# Fitting a helical minibinder to an immunity protein domain

A surface that mixes hydrophobic side chains, charged groups and exposed backbone poses a chemical problem: a binder must cover it while compensating the polar atoms that lose their water. The target here, an Immunity protein 35 domain-containing protein from Actinomycetes, presents such a surface.

Target sequence: MSAASILTPDSYERLVAGLRGRTIVGVDYFVLVVGDKGTEPDEWDYGAWHEPTMGVELTMDDGGAYSAVRGSTFDYYGVELYSAPMRDFLSGIGEPGGSARVAVSEHPLWTRVVSAPIESCRVQWCGEEHGAPTPVPEAIHVRTAAGQVWIAAGRSATYEPDGPFHLCTDDVLVIFDTDVAERAGIRV

Starting minibinder, 86 residues: SRELINEAGEFVPEVYKEIKAHPEGLPQEILQKFKDEAEEFREMLKADLEKALELPPDENQKQIIFDLNQARLFIDLLIQIIEQKQ

Predicted starting complex, target first:
Amino acid sequence: MSAASILTPDSYERLVAGLRGRTIVGVDYFVLVVGDKGTEPDEWDYGAWHEPTMGVELTMDDGGAYSAVRGSTFDYYGVELYSAPMRDFLSGIGEPGGSARVAVSEHPLWTRVVSAPIESCRVQWCGEEHGAPTPVPEAIHVRTAAGQVWIAAGRSATYEPDGPFHLCTDDVLVIFDTDVAERAGIRV
Amino acid sequence: SRELINEAGEFVPEVYKEIKAHPEGLPQEILQKFKDEAEEFREMLKADLEKALELPPDENQKQIIFDLNQARLFIDLLIQIIEQKQ
């Protein structure tokens, strides 16, 4: 049983930064299952971004699992990372009204991040700007020599290819390109 | 379902607040009481999810199912954190 500890800004930054030098070898999305039949995932692949509704599980080269979920530990909706497999705190995997596991390690956008050592892994905070009431973790930014990814709390506002996003709200966003991250409002 | 989601959404931060306020640790009786209440929320959220699956498959149903799953995740995570403290 993996122990989930209550996150503080310092412990969360340390956890995320500690992935530096590690290698992601597996990625699984957990996508909401809706409708009156089957266990098929809802739409998640929008081309320039993905929306794995319930979160992302990263498997490291040593076999360790890390799960990114939308959380509320920082008094608002943000993305939180836990050193535990998703099944430790996500019920209903494979069930109607729950979530479906979708393996995406071989997805073209992920191949630039998977199997290369992480050069940088950082928490991106919003609300650290002047006048913000509480800093919340809007995204995790992972960079390798071959590419990068942002895992954020948020969703597309319109689901149009060049449309806006809402951050620090429902769903999980996965973004691979800087211009899309900037359009989403992630500090890059 | 909305009332239950809201009640869980008030309960979880309240427990986090208590845990954060006691770095020395909370008495096991208090932790067990929080855990028991969280487990009750988990069962009620599961029951409401089963009812929500009977709704018409539209955007309203999707949002309710998402909110129930998110509340279940918050509750399950809270239970893990309490068990870490026990």
């Amino acid at each position: 049983m993996s122990a989930a500890s209550i996150l503080t800004p310092d412990s969360y930054e340390r956890l995320v930064a500690g992935l530096r030098g590690r290698t992601i070898v597996g990625v699984d999305y957990f996508v909401l299952v809706v409708g009156d039949k089957g266990t098929e995932p809802d739409e998640w692949d929008y081309g320039a971004w993905h929306e794995p509704t319930m979160g992302v599980e990263l498997t490291m080269d040593d076999g360790g699992a890390y799960s990114a979920v939308r959380g509320s530990t920082f008094d608002y909706y943000g993305v939180e990372l836990y050193s535990a497999p998703m099944r430790d705190f996500l019920s209903g995997i494979g069930e109607p009204g729950g979530s479906a596991r979708v393996a995406v390690s071989e997805h073209p956008l992920w191949t630039r991040v998977v199997s290369a050592p992480i050069e940088s892994c950082r928490v991106q905070w919003c609300g650290e700007e002047h006048g913000a009431p509480t800093p919340v973790p809007e995204a995790i930014h992972v960079r390798t020599a071959a590419g990068q990814v942002w895992i954020a709390a948020g969703r597309s506002a319109t689901y149009e290819p060049d449309g806006p996003f809402h951050l620090c709200t429902d769903d999980v966003l996965v973004i691979f390109d800087t211009d899309v991250a900037e359009r989403a409002g992630i500090r890059v | 379902s909305r009332e239950l989601i809201n009640e869980a959404g008030e309960f979880v931060p309240e427990v986090y607040k208590e845990i954060k306020a006691h770095p020395e640790g909370l008495p096991q009786e208090i932790l067990q009481k929080f855990k028991d209440e969280a487990e009750e929320f988990r069962e009620m959220l599961k029951a409401d999810l089963e009812k929500a699956l009977e709704l018409p498959p539209d955007e309203n149903q999707k949002q309710i199912i998402f909110d129930l799953n998110q509340a279940r995740l918050f509750i399950d995570l809270l239970i893990q954190i309490i068990e870490q403290k026990q």

The binder meets the target mainly through its third helix. Each trial edits the parent, meaning the best design so far, and is compared with it. All structures and outcomes come from computational prediction, and real binding may differ.

## The middle and start of helix 3

The first trial, L73A, is expected to reduce affinity sharply. In the parent, binder Leu73 rests against target Val69, whereas the alanine variant cannot be placed reliably on the target. The longer side chain probably serves as a hydrophobic anchor that a methyl group cannot replace.

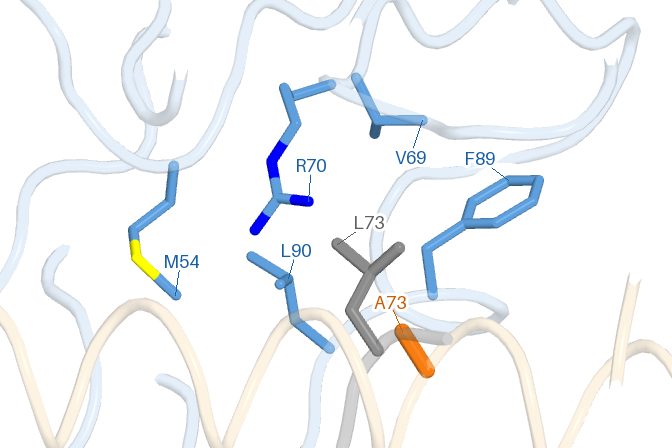
L73A is shown near target Met54, Val69 and Phe89, with the old side chain gray, the new one orange and target residues blue. Each close-up shows one of several predicted models, with close polar atoms joined by dashes; only those that persist from model to model count as bonds in the text.

A large drop in affinity is also expected from F66V. Binder Phe66 spans target Leu32, Thr53, Met54, Asp170 and Asp171, but valine reaches only Leu32. Binder Lys62 and Ile65 also lose touch with target Val34, and new contacts farther along the helix do not compensate. A short, nonpolar branch appears ill suited to this partly acidic patch.

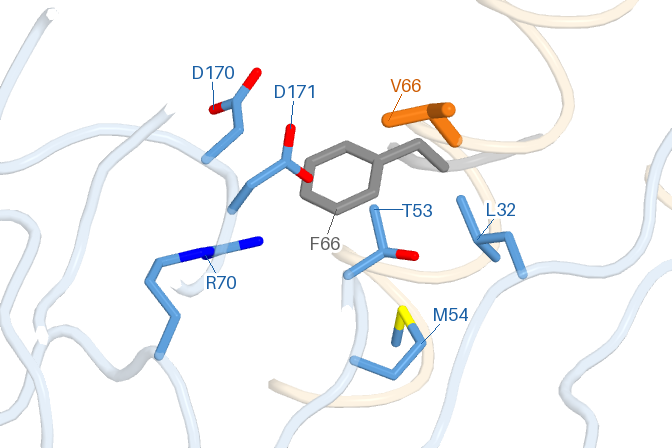
F66V is shown with target Leu32, Thr53, Met54, Asp170 and Asp171.

K62W/Q63K is expected to reduce affinity greatly. In the parent, binder Lys62 lies against target Val34 and forms a salt bridge with Asp42, while binder Gln63 hydrogen-bonds to target Asp170. The variant has no dependable bound arrangement. Losing those polar pairings or adding tryptophan's bulk could be responsible, but the two edits cannot be judged separately.

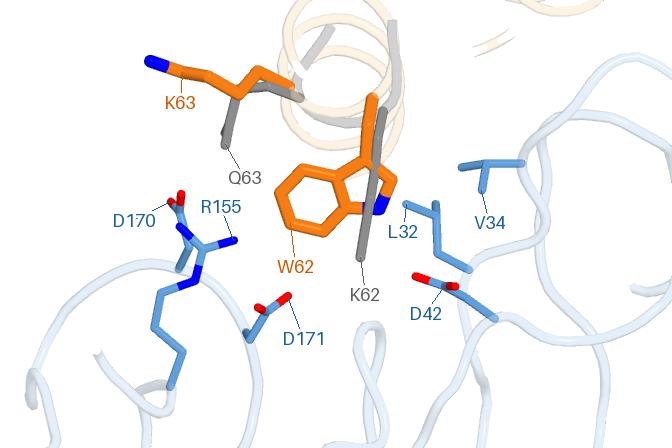
K62W/Q63K is laid onto the parent's pose near target Val34, Asp42 and Asp170.

Together, F66K/L77I are expected to enhance affinity, and the variant becomes the parent. Binder Lys66 still touches target Leu32 and Thr53 and adds salt bridges to Asp170 and Asp171, despite the nearby positive charge of Arg155. Lysine plausibly suits the patch because it carries a charged tip on a hydrocarbon stem. Binder Ile77 keeps leucine's contact with target Tyr82 and also reaches Phe89. Either edit, or both, may supply the gain.

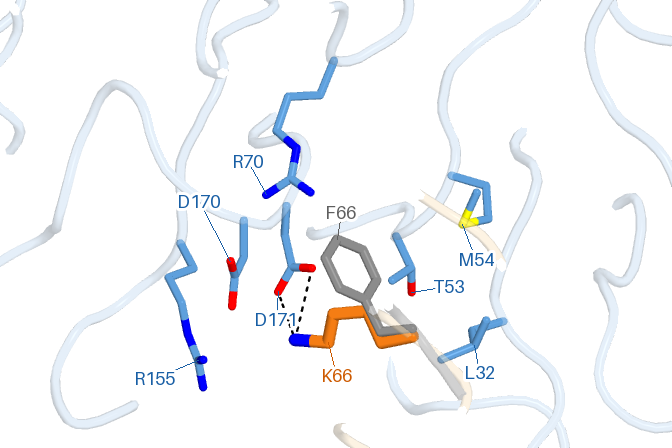
F66K is shown with target Leu32, Thr53, Arg155, Asp170 and Asp171.

## Contacts with the target's loops and strands

With K20L/I77V, affinity is expected to fall. On helix 1, binder Lys20 hydrogen-bonds to the backbone of target Thr73; leucine cannot do this, although it touches target Ile6. Binder Val77 still meets target Tyr82 and Phe89, but with one carbon fewer. A looser fit against those rings is a possible cause, though neither edit is tested alone.

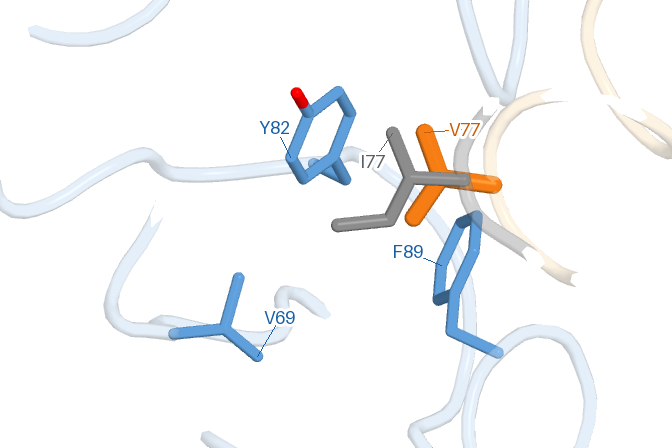
I77V is shown beside target Val69, Tyr82 and Phe89.

The next pair, K66R/N69L, is expected to reduce affinity. Binder Arg66 keeps the salt bridge to target Asp171 but loses the one to Asp170, along with the Leu32 contact. Binder Leu69 touches target Met54 and Gly98, giving up asparagine's contact with Leu32 and its hydrogen bond to the Gly97 backbone. Both positions thus withdraw from target Leu32, which may contribute to the loss.

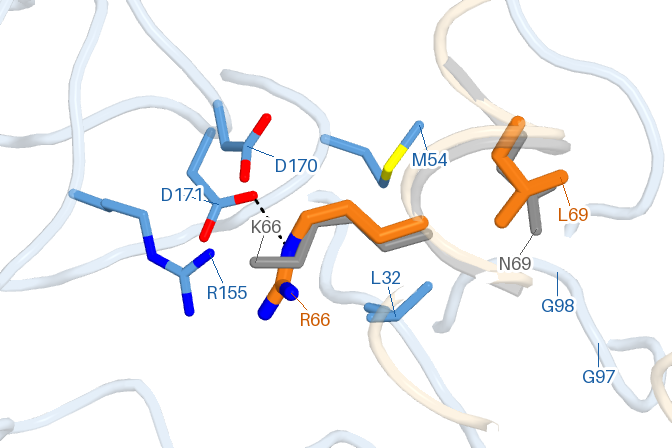
K66R/N69L is shown with target Leu32, Met54, Gly97, Asp170 and Asp171.

N69S leaves the expected affinity about the same. Binder Ser69 retains target Met54 but loses Leu32 and the hydrogen bond to Gly97. That bond therefore seems dispensable, and its loss alone is unlikely to explain the preceding trial. The parent keeps Asn69.

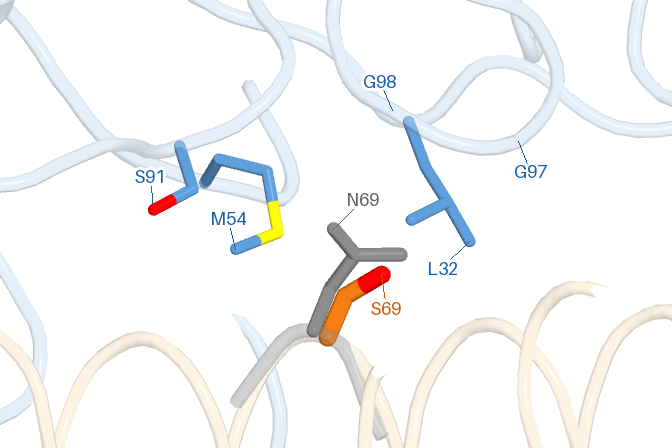
N69S is shown near target Leu32, Met54 and Gly97.

## The flank and far end of helix 3

For R72K, no appreciable change in affinity is expected. Either side chain at binder position 72 only grazes target Ser91, and the positive charge is conserved. The hydrogen bond from binder Asp76 to Ser91 disappears without evident cost. Arg72 stays.

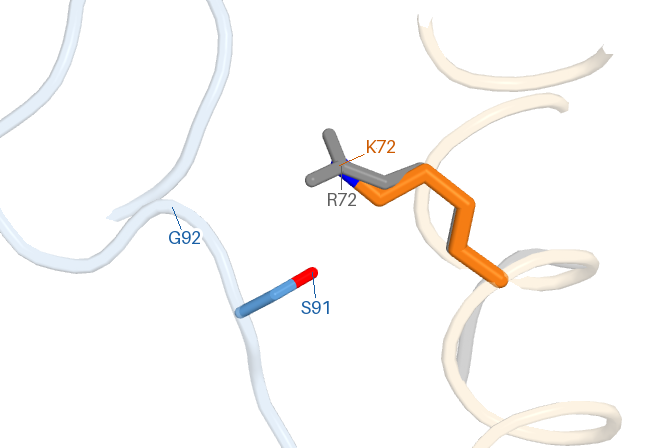
R72K is shown beside target Ser91 and Gly92.

The charge reversal K85E is expected to have little effect on affinity. At the end of binder helix 3, neither lysine nor glutamate makes a lasting contact with the target, which probably explains the indifference to charge. The edit is not carried forward.

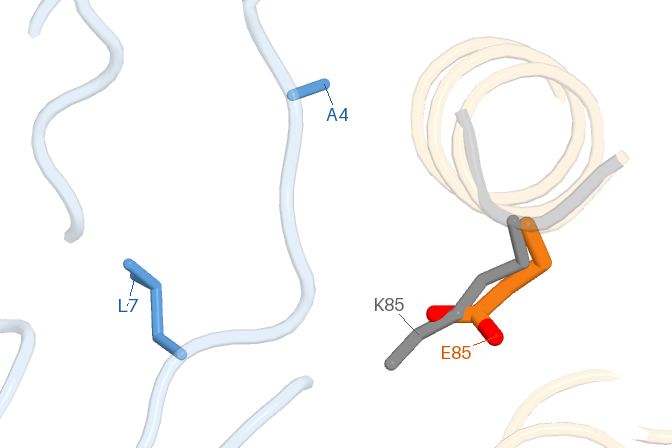
K85E is shown with target Ala4 and Leu7.

Q80F is expected to enhance affinity and joins the parent. Binder Gln80 touches target Phe89 and hydrogen-bonds to the backbone of Asp88. Phenylalanine gives up that bond and settles against Ala84 and Phe89, while nearby binder Asp76 gains contact with target Leu90 and a hydrogen bond to the Ser91 backbone. Covering this nonpolar surface with a ring appears to be worth more than glutamine's polar link.

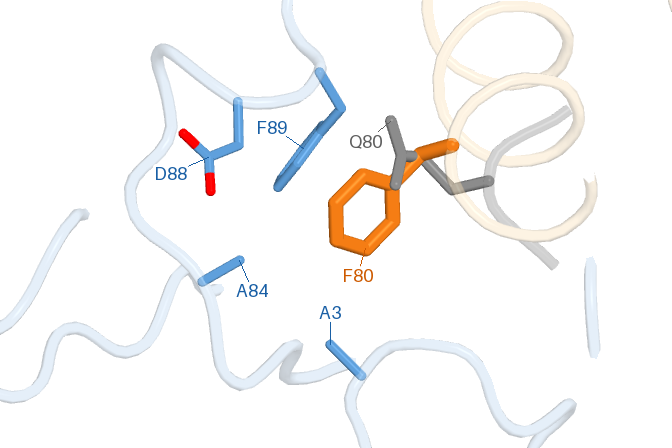
Q80F is shown with target Ala84, Asp88 and Phe89.

## Around target Arg70

The edit F74D is expected to enhance affinity, so it too is carried forward. Binder Phe74 lies over target Gly71 and Ser72, which offer a ring little hydrophobic surface. Aspartate instead forms a salt bridge with target Arg70, and binder Gln70 gains a backbone hydrogen bond to the same residue. Charge pairing seems the better match for this polar spot.

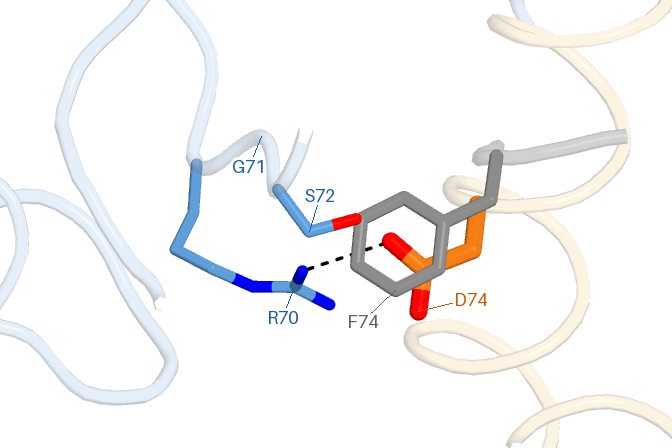
F74D is shown beside target Arg70, Gly71 and Ser72.

Affinity is expected to hold steady with Q70V. Binder Gln70 hydrogen-bonds to target Arg70 and Asp171 and touches Asp170; valine keeps only the Asp170 contact. Those hydrogen bonds may barely repay the cost of stripping water from the polar groups. The parent retains glutamine.

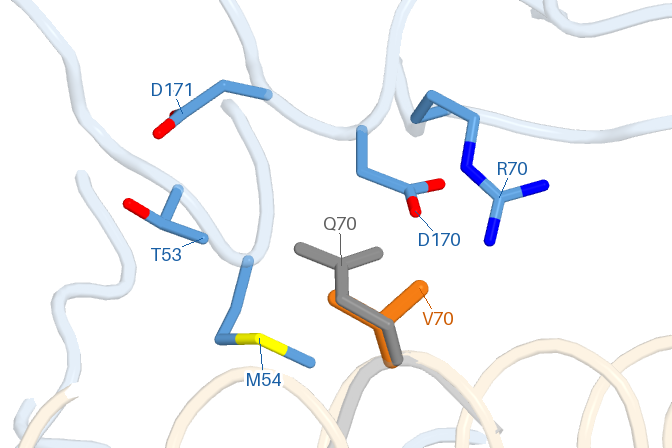
Q70V is shown with target Arg70, Asp170 and Asp171.

## The helix 1 edge

K20Q makes little difference to the expected affinity. Binder Lys20 touches target Ile6, bonds to the Thr73 backbone and pairs with Asp75, whereas glutamine merely brushes Thr73. These interactions seem to add little, which hints that I77V contributed to the earlier K20L/I77V result, though a penalty specific to leucine remains possible. Lys20 stays.

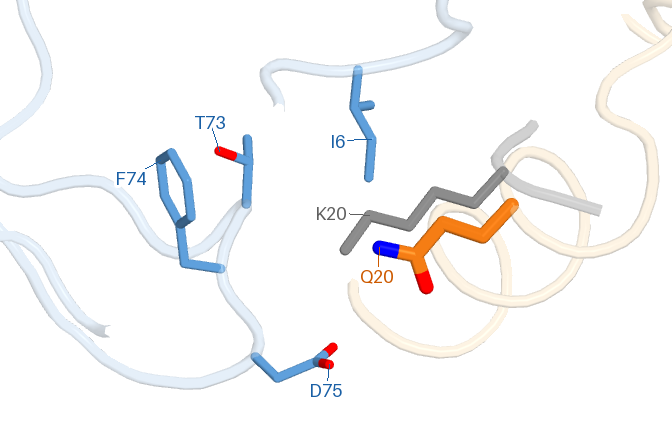
K20Q is shown near target Ile6, Thr73 and Asp75.

At the adjacent position, I19F is expected to leave affinity essentially unchanged. Binder Ile19 meets target Ile6, and the larger ring meets Leu7 instead. One hydrophobic contact apparently substitutes for another, and the parent keeps isoleucine.

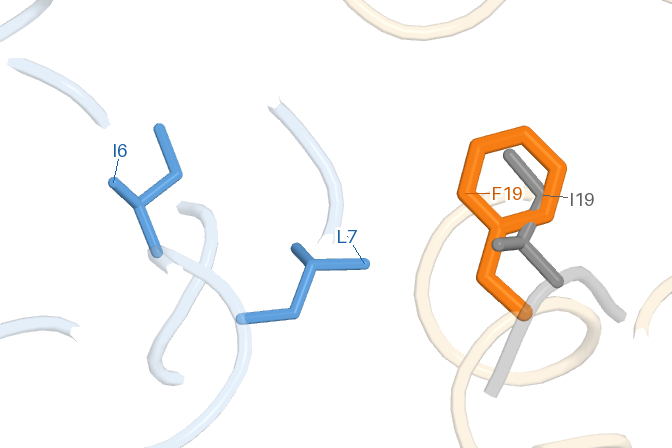
I19F is shown beside target Ile6 and Leu7.

## The acidic patch and the loop before helix 3

P57V/K66N is expected to preserve roughly the parent's affinity. In the binder's loop, Pro57 touches target Gly35 and Asp36, and valine keeps only Gly35. Binder Asn66 stays against target Leu32 and replaces lysine's salt bridge to Asp171 with a hydrogen bond. Unless the edits offset each other, position 66 may need to engage both residues more than it needs a charge. Neither edit is kept.

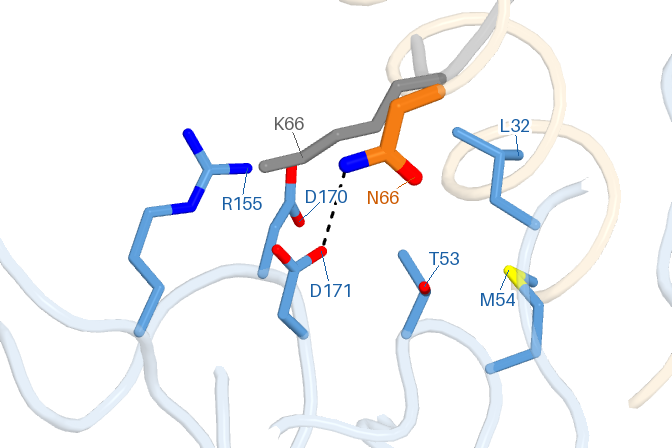
K66N is shown with target Leu32, Arg155, Asp170 and Asp171.

With Q70D, the expected affinity is about level with the parent's. Binder Asp70 retains the backbone hydrogen bond to target Arg70 but loses glutamine's side-chain bonds and brings a negative charge close to target Asp170 and Asp171. The contacts do not explain why this repulsion is tolerated. Gln70 remains.

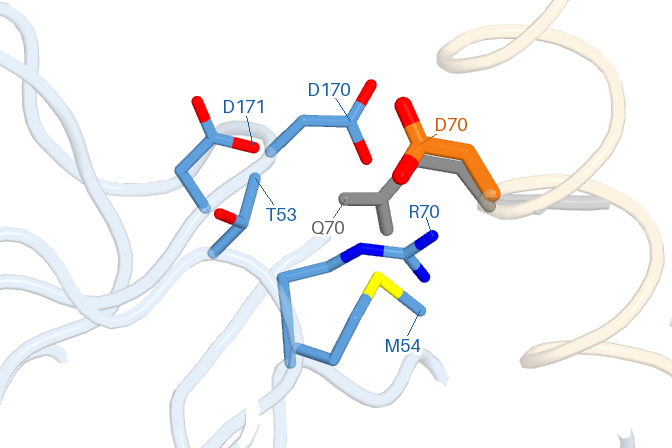
Q70D is shown near target Arg70, Asp170 and Asp171.

## The whole interface

The best design carries F66K/F74D/L77I/Q80F. Its interface is modelled with confidence, and its predicted affinity is far higher than that of the starting design.

Final sequence: SRELINEAGEFVPEVYKEIKAHPEGLPQEILQKFKDEAEEFREMLKADLEKALELPPDENQKQIIKDLNQARLDIDILIFIIEQKQ

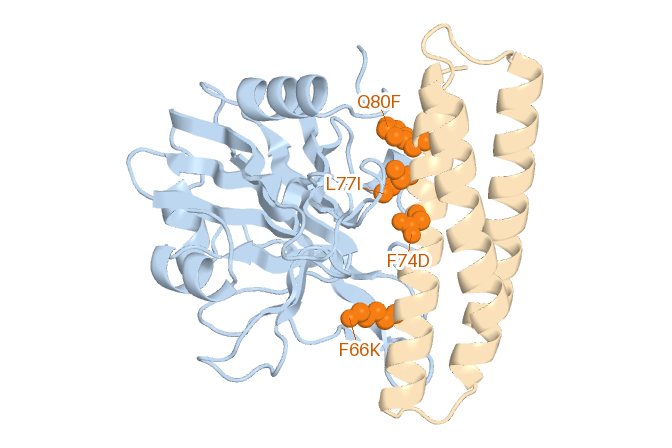
The final complex is shown with the target pale blue, the binder pale orange and the side chains that differ from the start as orange spheres.

The predictions favor a binder whose third helix matches each patch of the target in turn. Hydrophobic side chains suit one stretch: binder Leu73 against target Met54 and Val69, and binder Ile77 and Phe80 against target Tyr82 and Phe89. Position 74 does better with an aspartate facing target Arg70 than with a ring. Position 66 favors a side chain, such as lysine or asparagine, that touches target Leu32 and offers a polar group to Asp171.

The changes to avoid are shrinking Leu73 to alanine and placing valine at 66, along with the pairs K62W/Q63K, K20L/I77V and K66R/N69L. Binder positions 19, 20, 69, 70, 72 and 85 tolerate the single edits tried, even where hydrogen bonds are lost, but none of those edits improves the predicted affinity.